Fitting a minibinder to the methylase subunit YeeA

A site that mixes hydrocarbon side chains with charges and exposed backbone poses a double problem: a binder must cover the nonpolar surface while finding partners for the polar groups it takes out of water. Here the site spans helices, strands and loops of YeeA, the methylase subunit of a Pseudomonas type II restriction enzyme.

The target sequence, possibly a single domain: MNAVEIESAISDLALQSFDAAEFPFTFLAAFGNKDTTLKRLRAGNNNASDVPGGVLLRSNIHIAACEPGTVGETLNVLRASPATTKAKAKFILATDGQTLGSVRKPLKHRNG

The starting binder, of 86 residues: SELVKRFDRLAVKMNKAIQEPEVPLSLNEAMMAFNKVVMSSSSLSEKNKKKFRHEFKVFGMYLLLSKVSKKRKRESLKKIRSILAQ

Backbone model:
Amino acid sequence: MNAVEIESAISDLALQSFDAAEFPFTFLAAFGNKDTTLKRLRAGNNNASDVPGGVLLRSNIHIAACEPGTVGETLNVLRASPATTKAKAKFILATDGQTLGSVRKPLKHRNG
Amino acid sequence: SELVKRFDRLAVKMNKAIQEPEVPLSLNEAMMAFNKVVMSSSSLSEKNKKKFRHEFKVFGMYLLLSKVSKKRKRESLKKIRSILAQ
């Protein structure tokens, strides 16, 4: 996807009703991940997340949709997750649909 | 306004995150705290609180997306500020 398509997809994602089961995949699609990658993650294949409701894309992001008001706690769980470190995720993202928390760790090229 | 003053102080850190590769936990904590302040405010209409919530989520996602240009990220911040100034 080019930059204009990504911006449109993110705006649309933010406008629609929050779907906790689908949000991680819609976000990853907006970043340009292939449909086959997303299909495997949906089926639980190649998703090494150790967090309930989590989706982990290796060398990329550990993302979780969470219960209302628990974004901060969920970010801390994602940061501390052994799966985040093992998969070398650069980003973590948590959201309950109302607020969003995100972290990028550039110094060691690992989330931790 | 107080919301705009608080936003401008936070915007120093948000602009730094646009220019640099790091989005630290401390910035995230500050953004989440500011969101609570806005949503609890009596100085902003419910319509504008809804617009703020939408645009602030968009900006938070843009910070992780390298294909979204720095210019567009800064424009997103300007849009948020405009909402708060109403």
């Amino acid at each position: 996807m080019n930059a204009v398509e990504i911006e449109s997809a993110i705006s649309d994602l933010a406008l629609q009703s929050f779907d906790a089961a689908e949000f991680p995949f819609t976000f990853l699609a907006a970043f340009g991940n292939k449909d086959t990658t997303l299909k495997r993650l949906r089926a639980g294949n190649n998703n090494a997340s150790d967090v309930p409701g989590g989706v982990l894309l290796r060398s990329n992001i550990h993302i979780a949709a969470c219960e209302p008001g628990t974004v901060g706690e969920t970010l801390n769980v994602l940061r501390a997750s052994p799966a985040t470190t093992k998969a070398k995720a650069k980003f973590i993202l948590a959201t309950d649909g109302q607020t969003l928390g995100s972290v990028r760790k550039p110094l060691k090229h690992r989330n931790g | 306004s107080e919301l705009v003053k608080r936003f401008d102080r936070l915007a120093v850190k948000m602009n730094k995150a646009i220019q640099e590769p790091e989005v630290p936990l401390s910035l995230n904590e500050a953004m989440m705290a500011f969101n609570k302040v806005v949503m609890s405010s009596s100085s902003l209409s419910e319509k504008n609180k809804k617009k703020f919530r939408h645009e602030f989520k968009v900006f938070g996602m843009y910070l992780l997306l390298s294909k979204v240009s720095k210019k567009r990220k800064r424009e997103s911040l300007k849009k948020i500020r405009s909402i708060l100034a109403q």

All structures and outcomes here are computed predictions, untested by experiment. Each mutant is made from the best design so far, called the working design, and compared with it.

1. Taken alone, the K57H mutant is predicted to bind about as tightly as the starting design. Lys57, in the binder's third helix, hydrogen-bonds to the backbone of target Gly97; histidine instead rests against target Leu100. Contacts with target Val103 and Ser11 are lost elsewhere, and the change is not kept.

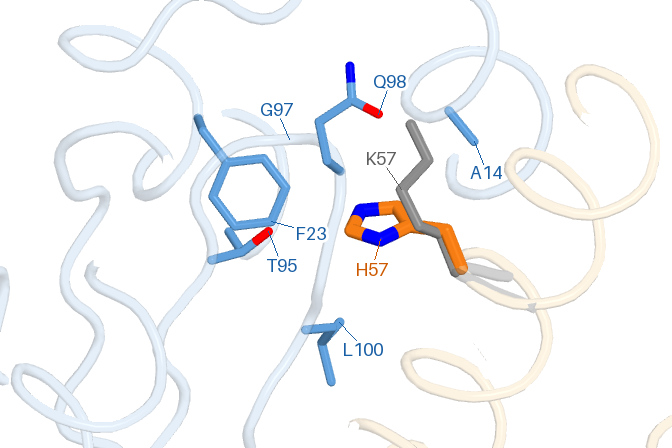
K57H near target Gly97 and Leu100, with the old side chain gray, the new one orange and target residues blue. The close-ups each come from a single predicted structure, whose polar contacts are dashed; the discussion ignores those that don't recur across predictions.

2. The binder is altered by H54Y+K57F, and its predicted grip is greatly tightened. In the third helix, Tyr54 keeps histidine's contacts with target Ala14 and Leu15 but loses Ser11. Phe57 trades lysine's hydrogen bond for a seat among target Ala14, Phe23, Thr95 and Gly97 through Leu100. Burying that ring plausibly helps, although the two changes cannot be credited separately. Both enter the working design.

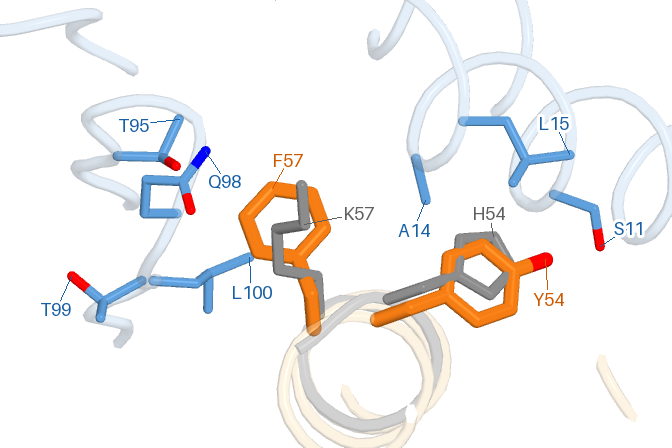
H54Y+K57F with target Ala14, Leu15, Thr95 and Leu100.

3. On this prediction, E22F would make binding little different. Glu22, in a binder loop, lies against target Pro106, and phenylalanine reaches Lys105 as well. The extra contact seems to be worth little, and glutamate stays.

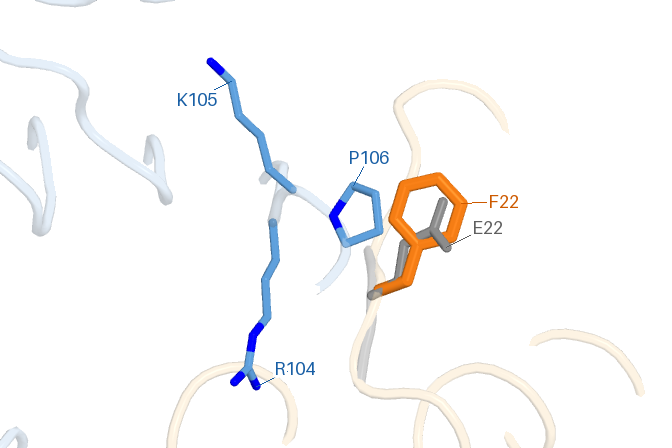
E22F beside target Arg104, Lys105 and Pro106.

4. E22K+F57N, when placed in the working design, shifts predicted binding unfavorably. Binder Lys22 leaves target Pro106 and only grazes Arg104. Binder Asn57 replaces the ring's broad packing with a hydrogen bond to the backbone of target Gln98. Lost packing is a likely cause, though lysine near a positive arginine may also cost something. Neither change is kept.

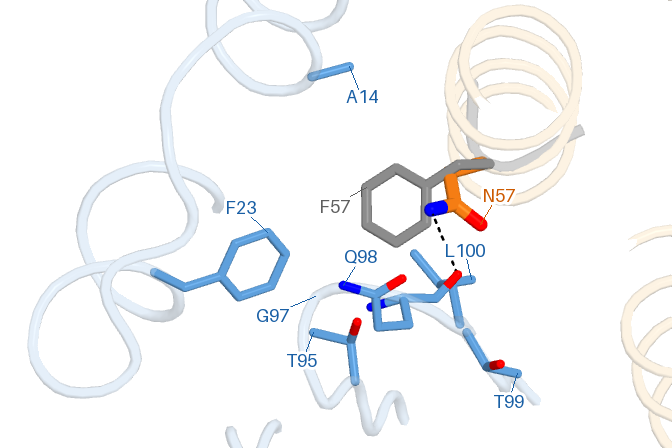
F57N among target Phe23, Gln98 and Leu100.

5. If we introduce R72Q, we can expect looser binding. Arg72, in the binder's fourth helix, packs against target Glu7 and forms a salt bridge with it. Neutral glutamine offers only a hydrogen bond, which suggests that the charge matters. Contacts with target Ala14 and Met1 also disappear, and arginine is retained.

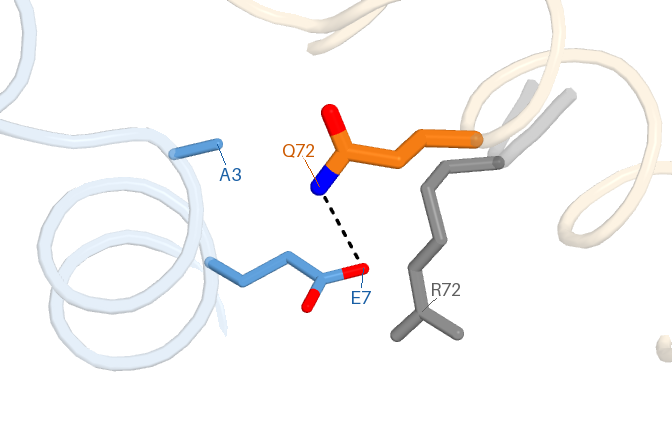
R72Q with target Ala3 and Glu7.

6. Taken alone, the N35E mutant is predicted to bind more tightly than the working design. Asn35, in the binder's second helix, hardly reaches target Thr99. Glutamate, longer by one carbon, both lies against that loop residue and hydrogen-bonds to it, so reach probably contributes to the gain. The change is carried forward.

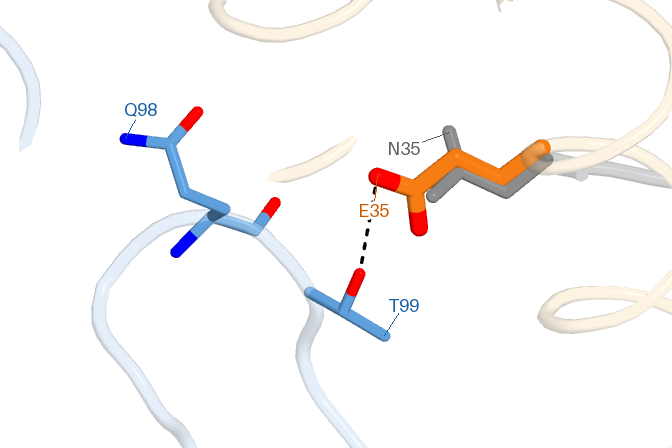
N35E beside target Gln98 and Thr99.

7. The binder is altered by Y54F, and its modelled grip is greatly loosened. Binder Tyr54 lies on target Ala14 and Leu15; without the hydroxyl, the binder shifts and the ring meets target Ile10, Ser11, Phe27 and Leu100. A polar group here may help set the binder's position. Tyrosine stays.

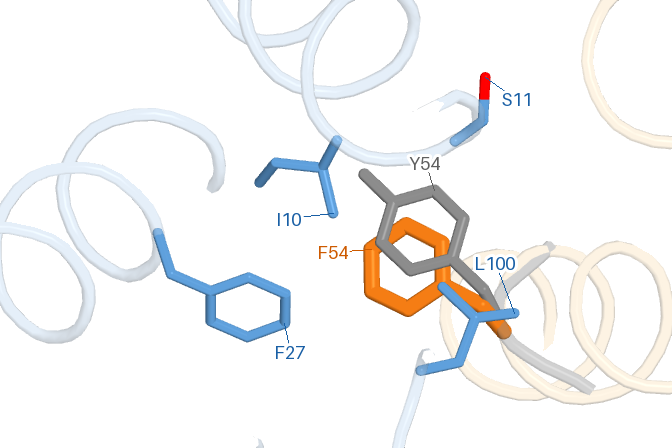
Y54F with target Ile10, Ser11, Phe27 and Leu100, the old binder laid onto the new pose.

8. On this prediction, E22F would again leave binding about the same, now with Glu35 in the binder. As before, the ring adds target Lys105 to glutamate's contact with Pro106. Binder Pro21 also gains a backbone hydrogen bond to target Arg104, and binder Leu64 meets target Phe27, without evident benefit. The change is set aside.

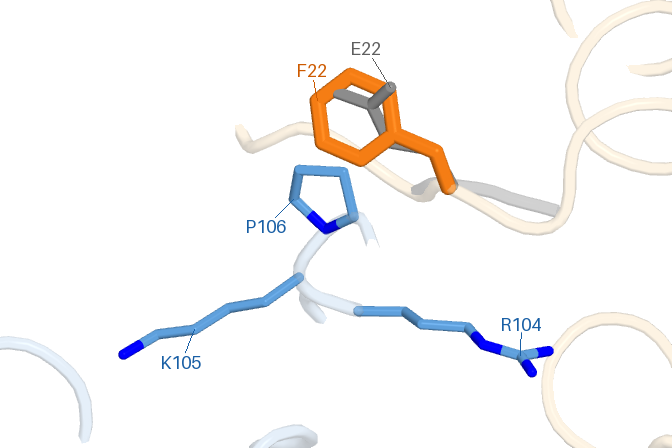
E22F with target Arg104, Lys105 and Pro106.

9. L64Y, when placed in the working design, shifts predicted binding very unfavorably. Leu64, in the binder's third helix, fits against the target's strand residues Phe91, Leu93 and Ser102. The mutant cannot be placed reliably on the target, so its contacts are unknown, but tyrosine may be too bulky or too polar for this spot. Leucine is retained.

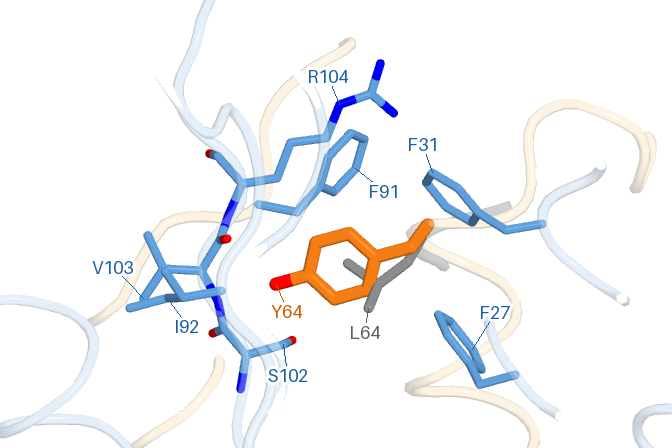
L64Y laid onto the earlier design's pose, near target Phe31, Phe91 and Ser102.

10. If we introduce E22V+E35L, we can expect looser binding. Binder Val22 still touches target Pro106, and binder Leu35 still touches target Thr99 but cannot hydrogen-bond to it. Loss of that bond would fit the earlier gain from N35E, although valine's share is not isolated. Both glutamates stay.

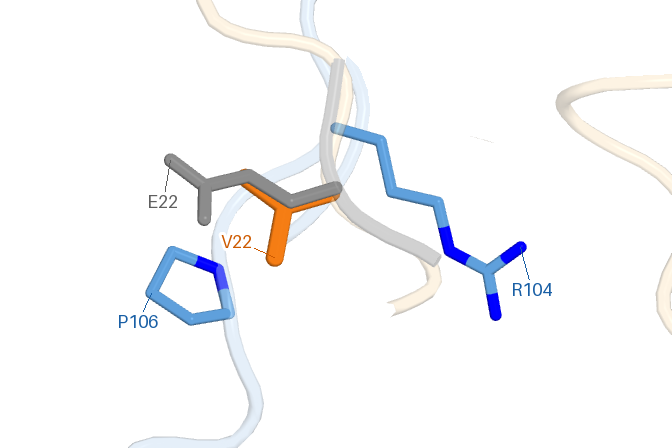
E22V beside target Arg104 and Pro106.

11. Taken alone, the L65S mutant is predicted to bind more tightly than the working design. Leu65, in the loop after the binder's third helix, touches target Ile10 and Phe31; serine keeps only Phe31. Meanwhile binder Tyr54 gains a hydrogen bond to the backbone of target Ser11, binder Leu64 exchanges target Leu93 for Phe31, and binder Val68 meets target Glu7. The smaller side chain may let its neighbors settle better. Serine joins the working design.

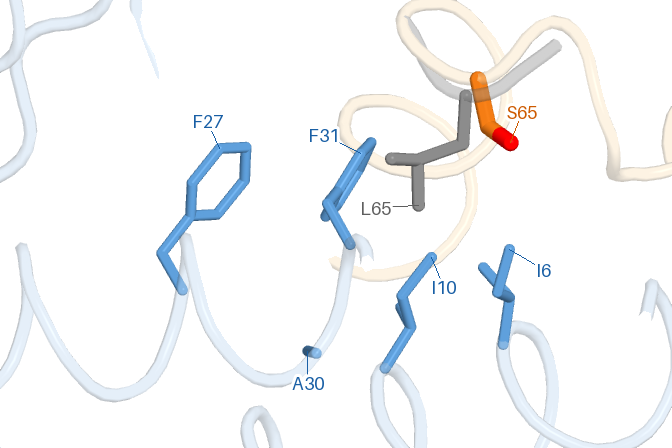
L65S near target Ile6, Ile10 and Phe31.

12. The binder is altered by F57L, and its predicted grip is loosened. Of the target residues around the phenylalanine ring, leucine reaches only Ala14 and Leu100. New hydrogen bonds elsewhere, to target Glu7 and Arg104, do not make up the difference. Since both side chains are nonpolar, size and shape appear to count, and binder Phe57 stays.

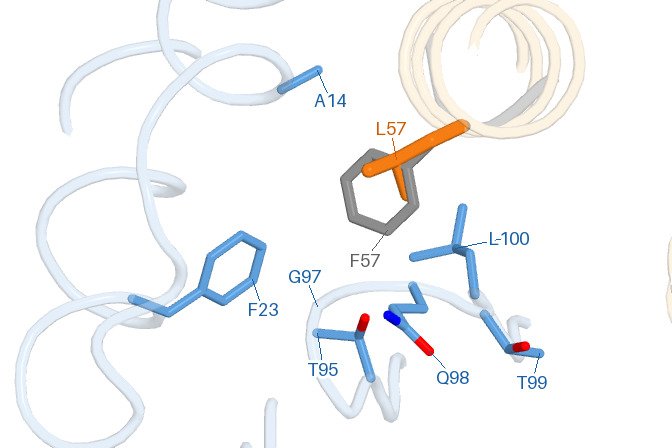
F57L among target Ala14, Phe23, Thr95 and Leu100.

13. On this prediction, R53H would make binding far weaker. Arg53, in the binder's third helix, lies against target Gln98 and hydrogen-bonds to it. Histidine does both and adds a bond to that residue's backbone, so the local contacts do not explain the result. Losses elsewhere, at target Thr99, Val103 and Arg104, may reflect a wider disturbance. Arginine is retained.

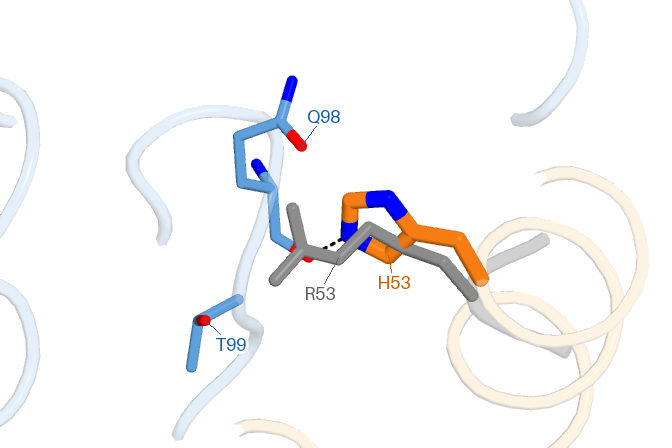
R53H beside target Gln98 and Thr99.

14. M61E+Y62F, when placed in the working design, shifts computed binding very unfavorably. In the binder's third helix, Met61 covers target Ile10 and Phe27, while Tyr62 lies against target Glu7 and Ile10. No trustworthy arrangement emerges for the mutant. A charge on that nonpolar patch is probably costly, but the missing hydroxyl may matter too. Neither change is kept.

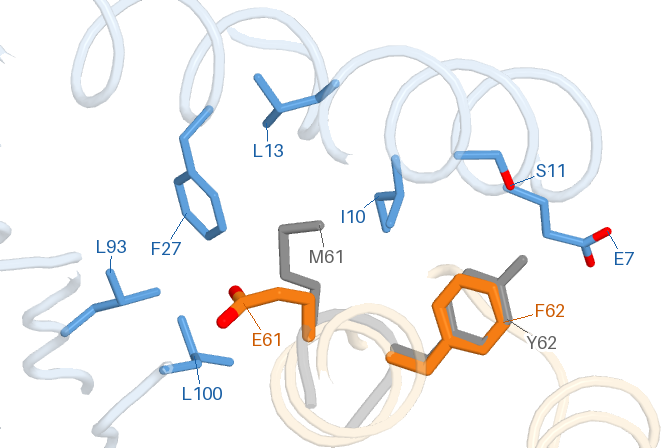
M61E+Y62F laid onto the earlier design's pose, near target Glu7, Ile10 and Phe27.

15. If we introduce R53E+Y62R, we can expect far looser binding. One change reverses the charge facing target Gln98, and the other replaces the ring against target Glu7 and Ile10 with a flexible, charged chain. Either could be responsible, and the mutant's placement is too uncertain to supply new contacts. The working design stands.

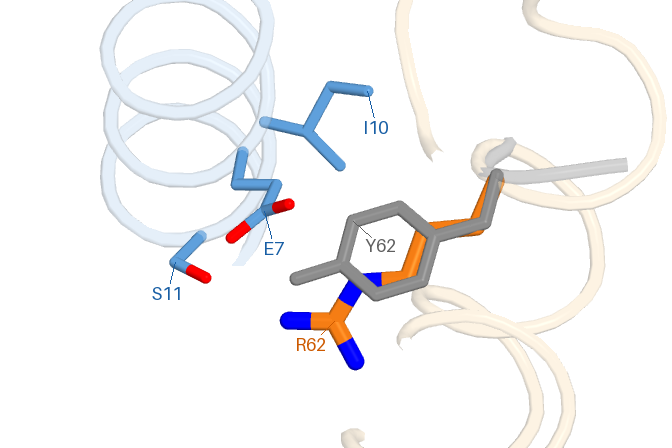
Y62R laid onto the earlier design's pose, near target Glu7, Ile10 and Ser11.

16. Taken alone, the L25M mutant is predicted to bind about as tightly as the working design. Leu25, in the binder's second helix, touches target Arg79 and Val103, and methionine adds Leu75. Either nonpolar chain seems adequate, and leucine stays.

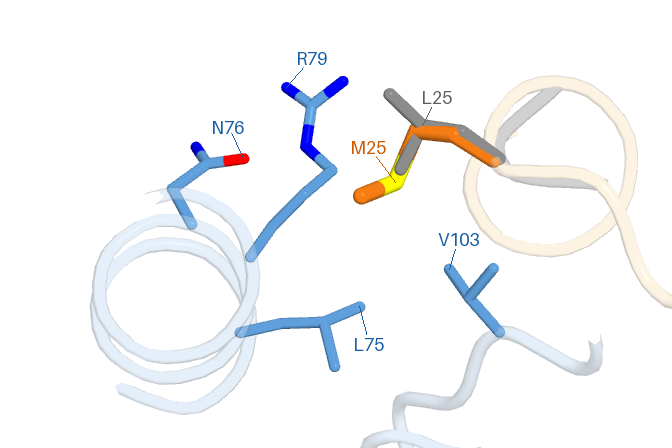
L25M with target Leu75, Arg79 and Val103.

The best design overall carries N35E+H54Y+K57F+L65S. It is predicted to bind far better than the starting design, through a confidently modelled interface.

Its sequence: SELVKRFDRLAVKMNKAIQEPEVPLSLNEAMMAFEKVVMSSSSLSEKNKKKFRYEFFVFGMYLLSSKVSKKRKRESLKKIRSILAQ

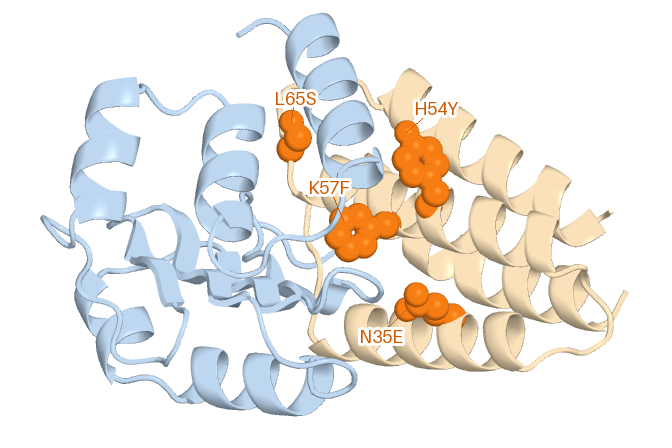
The whole final complex, with the target pale blue, the binder pale orange and side chains that differ from the start as orange spheres.

The predictions favor a binder whose third helix covers the target's nonpolar surface with well-fitted side chains: phenylalanine at 57 against target Phe23 and Leu100, and leucine at 64 against target Phe31 and Phe91. Binder Met61 and Tyr62, both over target Ile10, also appear worth keeping, though they are changed only in double mutants. Just beyond this helix, a small serine at 65 is preferred to leucine.

Around that core, the predictions favor particular polar partners: binder Tyr54 for the backbone of target Ser11, Arg53 for target Gln98, Glu35 for target Thr99 and Arg72 for target Glu7. They argue against removing the hydroxyl at 54, the ring at 57 or the arginines at 53 and 72, against tyrosine at 64, and probably against a charge at 61. Extra nonpolar contact at binder positions 22 and 25 brings no clear predicted gain.